Biochemist: Which surface of the target does this nanobody cover? The target is an MmcQ/YjbR family DNA-binding protein from Chloroflexota.

Its sequence is: MVTDGDRAAEEGLAGIRAVLAGFEDVEERLSHGEAAWFVRGGRQVAMFADRHHDDRVAVWIAAPPGVQAALVAARPDRYFRPTYVGPRGWVGAWLDTDCDRDEIGGLLLMAVELARGGRHRRRR

The starting nanobody is: EVQLVESGGGLVQPGRSLTLSCAASGFTVSNHFMGWYRQAPGKQRELVAAILIEFTTYADSVKGRFTISRDNAKNSIYLQMNSLRPEDTALYYCAARWGFSGKVYWGQGTQVTVSS

Backbone model:
């Protein structure tokens, strides 16, 4: 039967797709069995984390320096430091709780602009 | 009903400053993605600056010259534009987005013209 986690995953994924479908240069790919979004020819925007090493449903979102720490400090019940990409400053947002969809949608939009804006001077 | 009303555009000389204002009604600006977009003749509309919660982001072409801000008491956002260049000439729009709907609310736009 459909669980609360299954409902959160379905609704969360549909919402992320609705936000990102408005960008012609944003592509969805499968990455490690999860939906992930990239700017065409550019950087990754976000990755869906459906019970990825835990029992939670989340989205991991690319973020500028300092955003992860600030959000986690202000709203630890909504945001977290994800594995793998967290050391690079990405922020995780829980989707299997009473999440703030306006904030998450906005964070996705900012991540697209970050991925497009590319700071080539800071590349390794 | 959501409405966004821009003001503050005009004709200015290069190197001068302008402040754009966007008054919002029908929602509160405090927790929504708010942005300034611009469209020059013959070009696509592009994001100039955005604010969400306490975070701001800017297009590379305006970083260091433009500042977005929010006044929750006046339910408004602003764009301070310093060191204006002819390339900044465009129709400037205020925009708001929220939820997972992908819906965008636009103002009517305010013209900024930077010319000698």
């Amino acid at each position: 039967m459909v669980t609360d986690g299954d409902r959160a995953a379905e609704e969360g994924l549909a919402g992320i797709r609705a936000v990102l479908a408005g960008f012609e240069d944003v592509e969805e790919r499968l990455s490690h069995g999860e939906a992930a979004w990239f700017v065409r020819g550019g950087r990754q925007v976000a990755m869906f984390a459906d019970r990825h090493h835990d029992d939670r449903v989340a989205v991991w979102i690319a973020a500028p320096p300092g955003v992860q720490a600030a959000l986690v400090a202000a709203r630890p019940d909504r945001y977290f430091r994800p594995t793998y990409v967290g050391p690079r400053g990405w922020v995780g947002a829980w989707l299997d709780t009473d999440c703030d969809r306006d904030e998450i949608g906005g964070l996705l939009l900012m991540a697209v602009e970050l991925a497009r804006g590319g700071r080539h001077r800071r590349r390794r | 009903e959501v409405q966004l009303v821009e003001s503050g555009g005009g004709l200015v000389q290069p190197g001068r400053s302008l402040t754009l204002s966007c008054a919002a009604s029908g929602f509160t600006v405090s927790n929504h993605f708010m942005g300034w977009y611009r469209q020059a003749p013959g070009k696509q509309r592009e994001l100039v600056a955005a604010i969400l919660i306490e975070f701001t982001t800017y297009a590379d072409s305006v970083k260091g010259r433009f500042t977005i801000s929010r006044d929750n008491a006046k339910n408004s956002i602003y764009l301070q534009m310093n060191s204006l260049r002819p390339e900044d000439t465009a129709l400037y729009y205020c925009a708001a987005r929220w939820g997972f709907s992908g819906k965008v609310y636009w103002g009517q736009g305010t013209q900024v013209t930077v010319s000698s």

Structural biologist: It covers a mostly helical face, centred on the stretch of target helix from Asp102 to Glu113, with acidic residues at both ends and Gly106, Leu109 and Met110 between them. Each structure and each effect comes from a computed model of the interface, with nothing measured. Residues are numbered sequentially along each chain, without an antibody scheme.

Biochemist: The first step pairs Phe33Tyr in CDR1 with Ile53Leu in CDR2. What happens?

Structural biologist: Predicted affinity is higher, and both edits enter the working design. Tyr33 lies against the target's Gly106, Leu109 and Met110, as the phenylalanine does, and Leu53 takes over the contact with target Glu103. One edit adds a hydroxyl and the other moves a branch point, but the unchanged partners don't explain the gain, and neither edit can be credited alone.

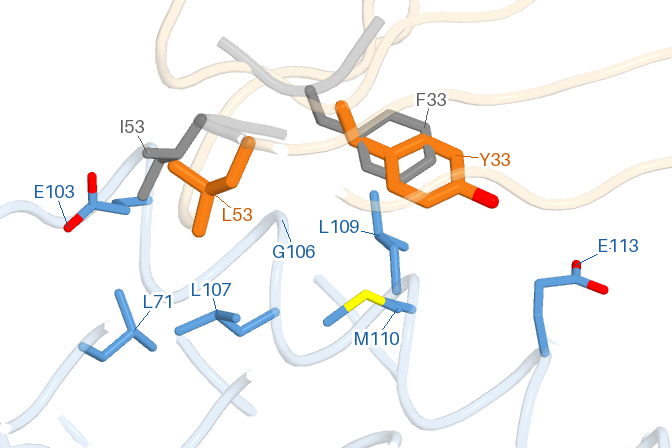
Phe33Tyr and Ile53Leu near target Glu103, Gly106, Leu109 and Met110, with old side chains gray, new ones orange and target residues blue. Only one of the repeated predictions is pictured each time, with dashes for its possible hydrogen bonds; only those that persist from model to model count as bonds in the text.

Biochemist: What about Phe55Tyr, in CDR2?

Structural biologist: It is predicted to impair binding severely. In the working design, Phe55 rests on the target's Gly66, Val67 and Met110, whereas the tyrosine variant cannot be placed reliably on the target. A hydroxyl may be costly to bury in such nonpolar surroundings.

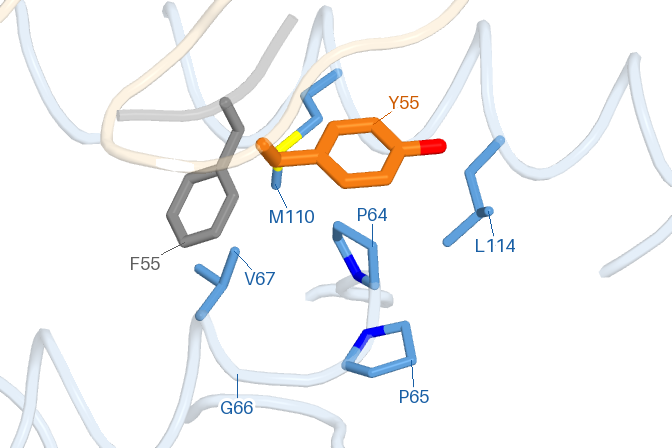
Phe55Tyr beside target Gly66, Val67 and Met110.

Biochemist: How does Tyr33Pro compare with the working design?

Structural biologist: It underperforms badly in silico. Tyr33 spans target Gly106, Leu109 and Met110, and with proline there is no dependable model of the complex. Proline removes both the aromatic ring and the backbone NH, so it could cost packing and disturb the end of CDR1.

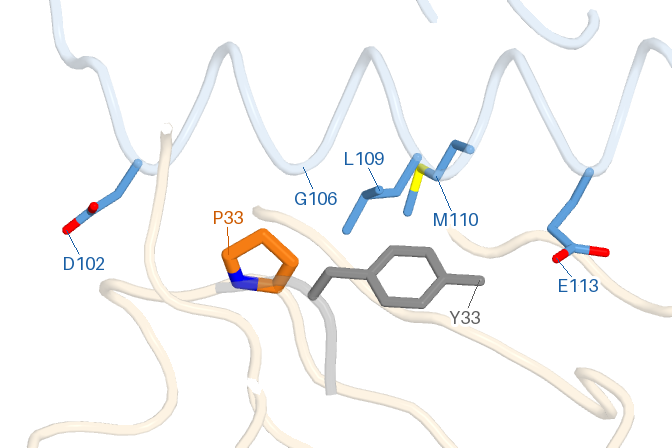
Tyr33Pro with the target's Gly106, Leu109 and Met110.

Biochemist: In CDR3, what does Phe100Leu do?

Structural biologist: That edit is expected to hurt. Phe100 sits among target Gly15, Leu95, Arg101, Ile104 and Gly105, bridging two helices. Leucine keeps Gly15, Arg101 and Ile104, and adds target Ile16 and a hydrogen bond between its backbone and that of Arg101. It loses Leu95 and Gly105, though, which suggests that the broad ring fills this site better.

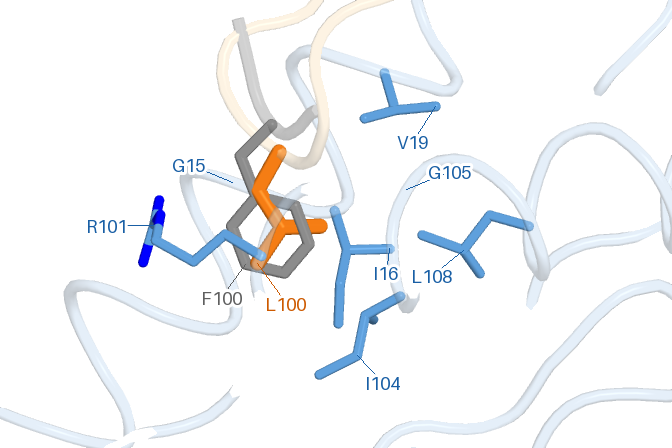
Phe100Leu among target Gly15, Ile16, Arg101 and Ile104.

Biochemist: And Leu52Pro, in CDR2?

Structural biologist: Predicted affinity is far lower. Leu52 covers Gly106, Leu107 and Met110 on the target's central helix, while the proline variant's placement is too uncertain to read contacts from. A shorter reach and a constrained CDR2 backbone are both plausible causes.

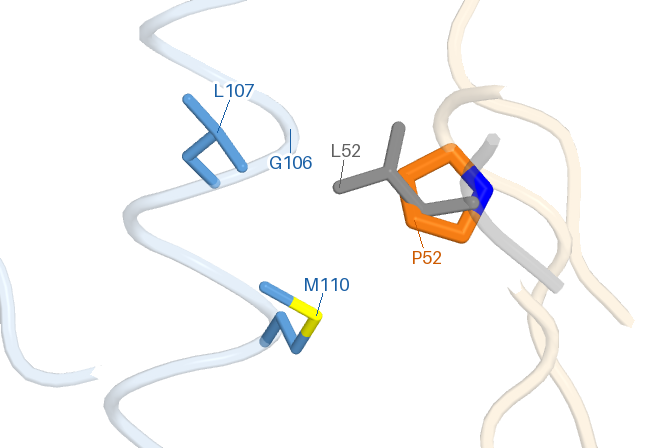
Leu52Pro facing target Gly106, Leu107 and Met110.

Biochemist: How does Phe55Val fare?

Structural biologist: It underperforms the working design in silico. The prediction settles on no clear arrangement, so what becomes of the contacts with target Gly66, Val67 and Met110 is unknown. Valine is still hydrophobic, but may be too short to cover what the ring covers.

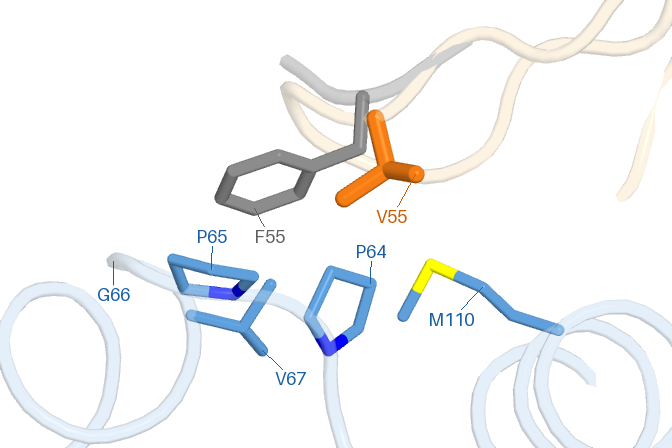
Phe55Val laid onto the working design's pose, near target Gly66, Val67 and Met110.

Biochemist: And leucine at the same position, Phe55Leu?

Structural biologist: This too is predicted to impair binding, so Phe55 stays. Again there is no trustworthy geometry to compare with the ring's seat on target Gly66, Val67 and Met110. Taken with valine and tyrosine, it suggests that the site prefers a side chain that is both flat and wholly nonpolar.

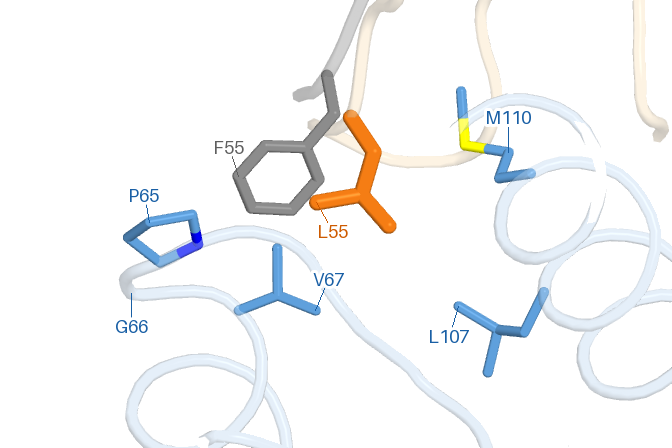
Phe55Leu alongside target Gly66, Val67, Leu107 and Met110.

Biochemist: The next step combines Phe100Leu and Gly102Ala, both in the binder's CDR3. What is the result?

Structural biologist: The pair is expected to hurt. Before the edits, Phe100 nestles between target Gly15 and Ile104 and their neighbours, and binder Gly102 only grazes target Ala18 and Val19. Afterwards the binding mode is uncertain. Phe100Leu is already unfavorable alone, so all I can say of the alanine is that it doesn't rescue it.

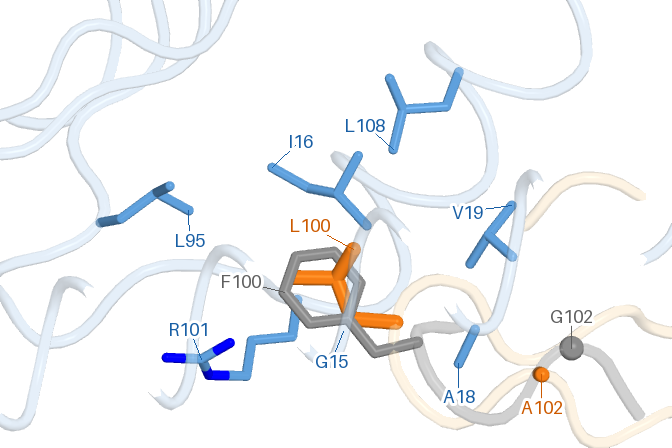
Phe100Leu and Gly102Ala with target Gly15, Ala18, Val19, Leu95 and Arg101.

Biochemist: Back in CDR1, what does His32Tyr do?

Structural biologist: It gives much lower predicted affinity. His32 touches the target's Asp102 and forms a hydrogen bond to it, but the tyrosine variant finds no convincing position. Tyrosine can also donate a hydrogen bond, yet its longer, rigid side chain may hold the donor in an unsuitable place.

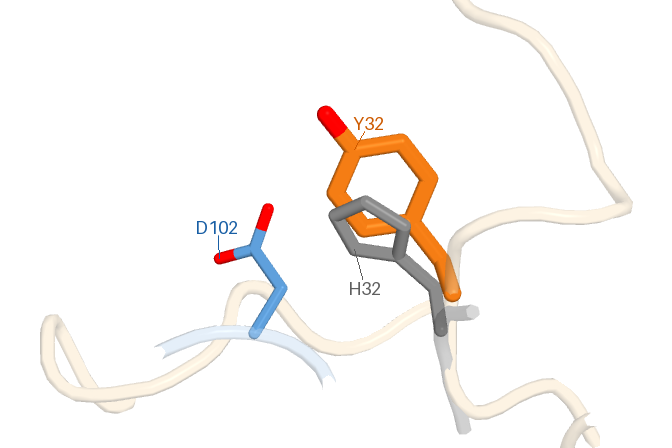
His32Tyr next to target Asp102.

Biochemist: How does Phe100Ile compare?

Structural biologist: It underperforms by a wide margin in silico. The complex is too poorly defined to show what replaces the ring's contacts with target Gly15, Leu95, Arg101, Ile104 and Gly105. Like leucine, isoleucine lacks the broad aromatic face, which may be part of the cost, but there are no contacts to explain why it fares worse than its isomer.

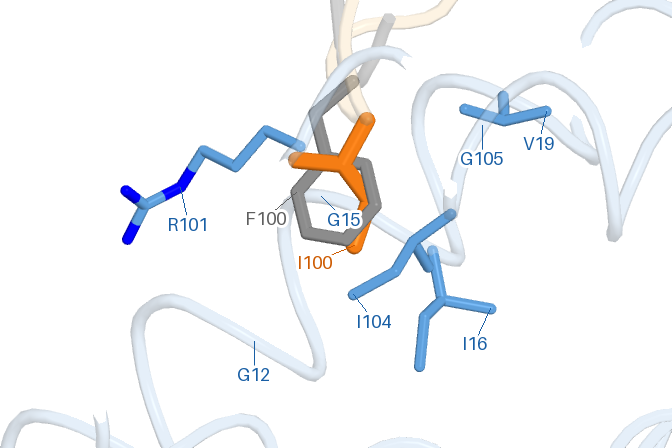
Phe100Ile among target Gly15, Arg101, Ile104 and Gly105.

Biochemist: What about Gly99Glu, in CDR3?

Structural biologist: It is expected to hurt a great deal. The backbone of Gly99 forms a hydrogen bond with target Asp102, and the variant yields no reliable complex. Glutamate would probably bring a negative charge close to that carboxylate, and the loop may also need glycine's small size or backbone freedom.

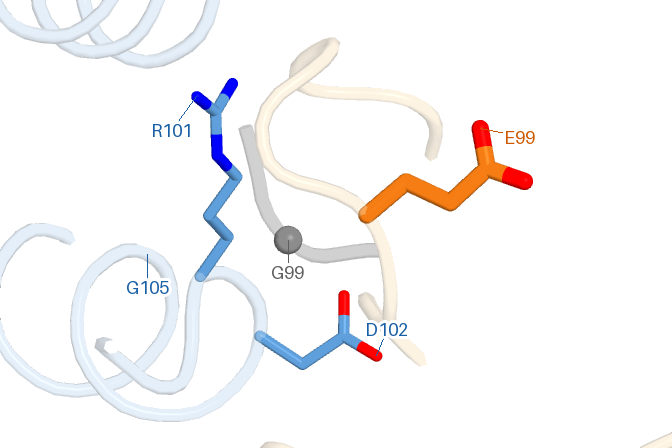
Gly99Glu near target Arg101, Asp102 and Gly105.

Biochemist: Returning to CDR2, what does Leu52Ile do?

Structural biologist: It is predicted to improve binding, and Ile52 joins the working design. Isoleucine keeps the contacts with target Gly106 and Met110 but gives up Leu107, and binder Tyr33 no longer touches target Met110. Those losses don't account for a gain. Branching next to the backbone might steady this part of CDR2, though that is conjecture.

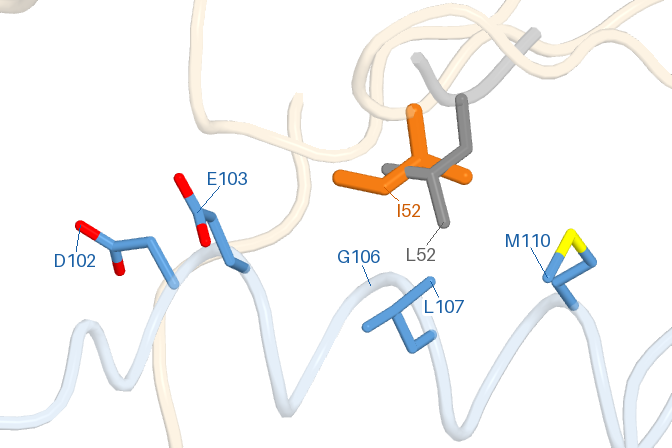
Leu52Ile against target Gly106, Leu107 and Met110.

Biochemist: And His32Lys, in CDR1?

Structural biologist: Predicted affinity is much higher, so the working design takes Lys32. It still touches target Asp102, and a salt bridge replaces the histidine's hydrogen bond. Histidine is mostly uncharged at neutral pH, while lysine carries a positive charge on a flexible arm, which probably suits this carboxylate better than either histidine or tyrosine does.

Other contacts shift too. Binder Thr57 now meets target Glu113 and binder Trp98 meets target Asp102, while Phe55 leaves target Met110 and Phe100 leaves target Gly105. The salt bridge may therefore be only part of the effect.

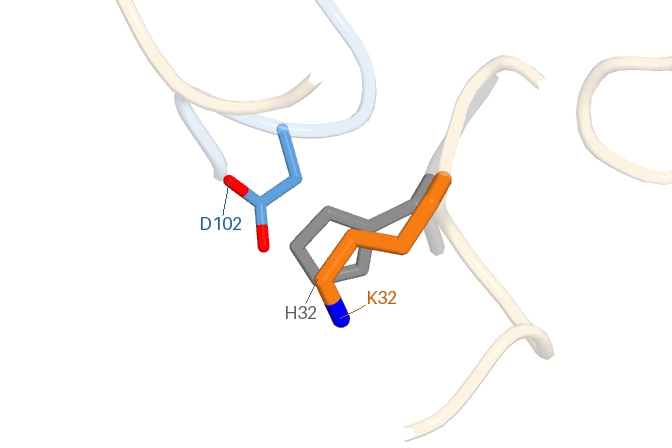
His32Lys beside target Asp102.

Biochemist: With that working design, how does Phe100Val fare?

Structural biologist: It underperforms in silico. The ring's contacts with target Gly15, Leu95, Arg101 and Ile104 all disappear, and valine touches only target Ala18. Elsewhere, Tyr33 regains target Met110 and Thr57 loses target Glu113. Valine appears too short to reach between the helices, and with leucine and isoleucine it suggests that hydrophobicity alone is not enough here.

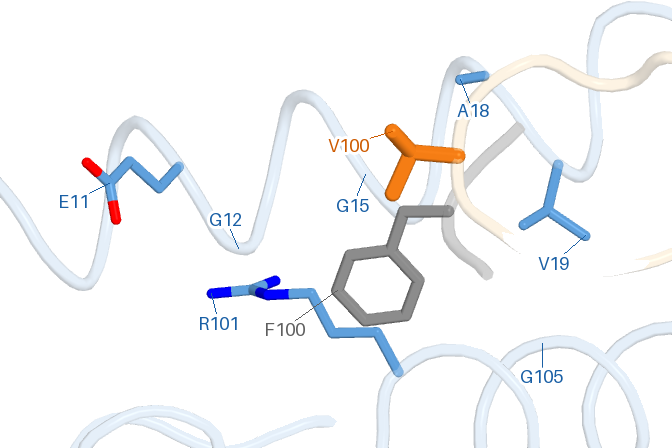
Phe100Val with target Gly15, Ala18 and Arg101.

Biochemist: What happens with Tyr33Asp?

Structural biologist: That is predicted to impair binding greatly. Tyr33 lies over target Gly106 and Leu109, and aspartate trades that packing for a hydrogen bond to the Gly106 backbone. Ile52 picks up target Leu109 and Leu53 picks up target Leu107, but Thr57 leaves target Glu113, and Lys32 loses both its packing and its salt bridge with target Asp102. An acid probably suits this nonpolar patch poorly, and it may also unsettle the neighbouring charge pair.

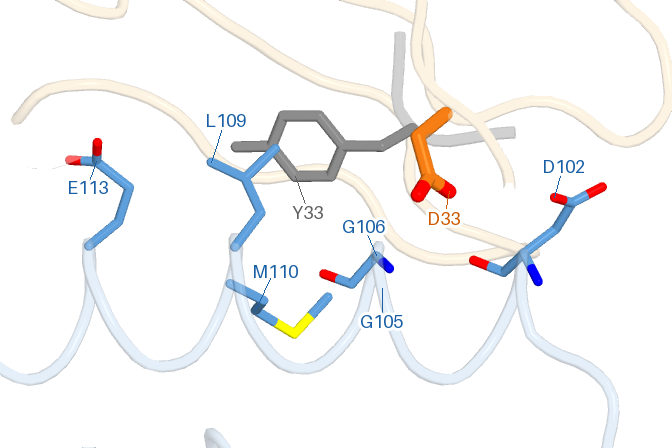
Tyr33Asp facing target Asp102, Gly106 and Leu109.

Biochemist: And Ile52Thr?

Structural biologist: Predicted affinity is lower, so Ile52 stays. Threonine touches the same target residues, Gly106 and Met110, so the partners alone don't explain it. It branches where isoleucine does but is smaller and carries a hydroxyl, which suggests that nonpolar bulk matters against this part of the helix.

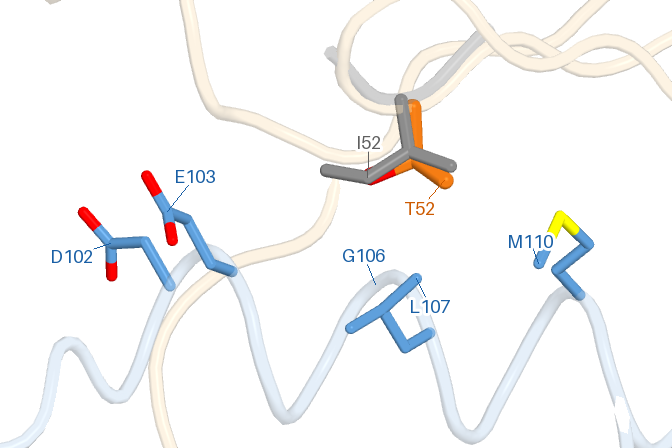
Ile52Thr next to target Gly106 and Met110.

Biochemist: How does Tyr33Pro fare now that Lys32 and Ile52 are present?

Structural biologist: Once more it is expected to hurt badly. This time the contacts can be read: proline touches target Asp102 and Gly106, but not Leu109 as tyrosine does. Thr57 moves from target Glu113 to Met110. In CDR3, Arg97 loses both its contact with target Leu109 and its hydrogen bond to the backbone of target Val19. The ring may thus help position its neighbours as well as covering the helix.

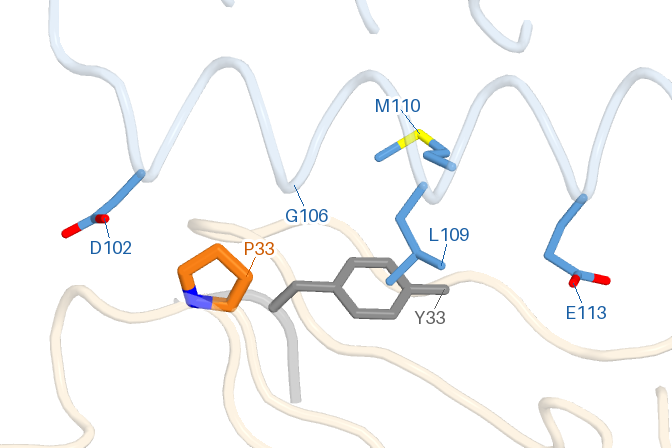
Tyr33Pro near target Asp102, Gly106 and Leu109.

Biochemist: The next step pairs Arg97Lys with Trp98Phe, both in CDR3. What is the result?

Structural biologist: Predicted affinity is about the same, and the working design is unchanged. Lysine keeps the contact with target Leu109 but lacks arginine's hydrogen bond to the target's Val19 backbone. Phe98 only brushes target Asp102, which the larger tryptophan rests against. The thinner contacts don't explain the level outcome.

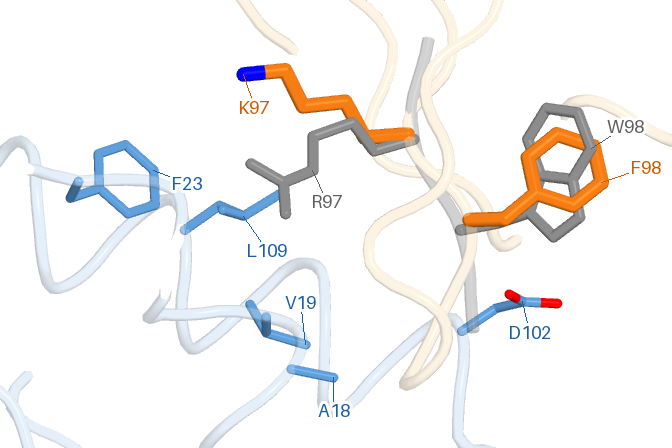
Arg97Lys and Trp98Phe with target Val19, Asp102 and Leu109.

Biochemist: And Arg97Lys on its own?

Structural biologist: It underperforms in silico, so Arg97 stays. Again the contact with target Leu109 survives and the hydrogen bond to target Val19 goes. Since the charge is unchanged, arginine's longer reach and its guanidinium donors are the likely advantage. Trp98Phe seems to offset this loss in the pair, but its effect alongside Arg97 is unknown.

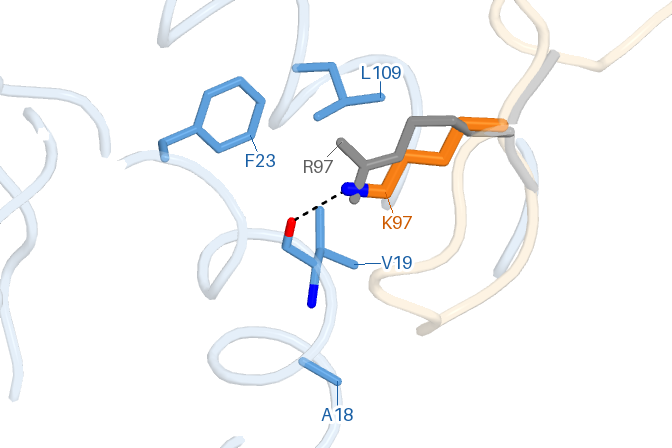
Arg97Lys near target Ala18, Val19, Phe23 and Leu109.

Biochemist: Which design ranks highest overall?

Structural biologist: It is the one carrying His32Lys, Phe33Tyr, Leu52Ile and Ile53Leu: EVQLVESGGGLVQPGRSLTLSCAASGFTVSNKYMGWYRQAPGKQRELVAAIILEFTTYADSVKGRFTISRDNAKNSIYLQMNSLRPEDTALYYCAARWGFSGKVYWGQGTQVTVSS

It far outperforms the starting nanobody in silico, and its interface is predicted with confidence. In that model Phe55 lies on target Val67, Ala70 and Leu71, and framework Leu47 joins Thr57 against target Glu113. Binder Asn31 forms a hydrogen bond to target Asp100, and the backbones of binder Gly102 and target Ala18 share another.

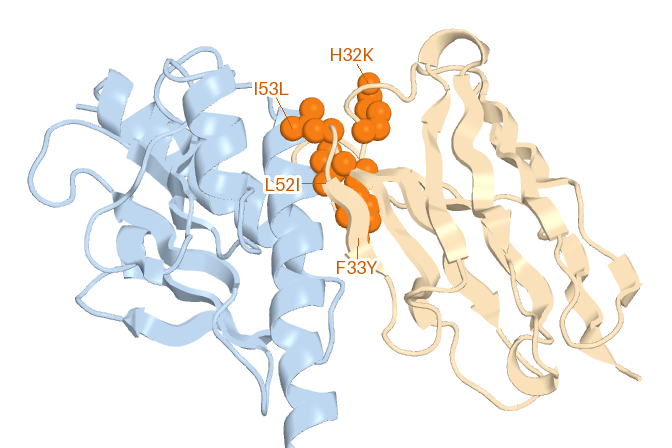
The whole final complex, with the target pale blue, the binder pale orange and the side chains that differ from the start as orange spheres.

Biochemist: So what does this target want from a binder?

Structural biologist: The predictions favor a flexible positive side chain at binder position 32, facing target Asp102, with glycine at 99 offering its backbone to the same acid. Over target Gly106, Leu109 and Met110, they favor an aromatic ring at binder 33 and a branched nonpolar residue at 52, with isoleucine ahead of leucine and threonine. On either flank they prefer phenylalanine: at binder 55 against target Val67, and at binder 100 between target Gly15 and Ile104. Arginine at binder 97 reaches the target's Val19 backbone where lysine does not.

They disfavor proline at binder 33 or 52, acids at 33 or 99, tyrosine at 32 or 55, and smaller aliphatic side chains in place of the rings at 55 and 100.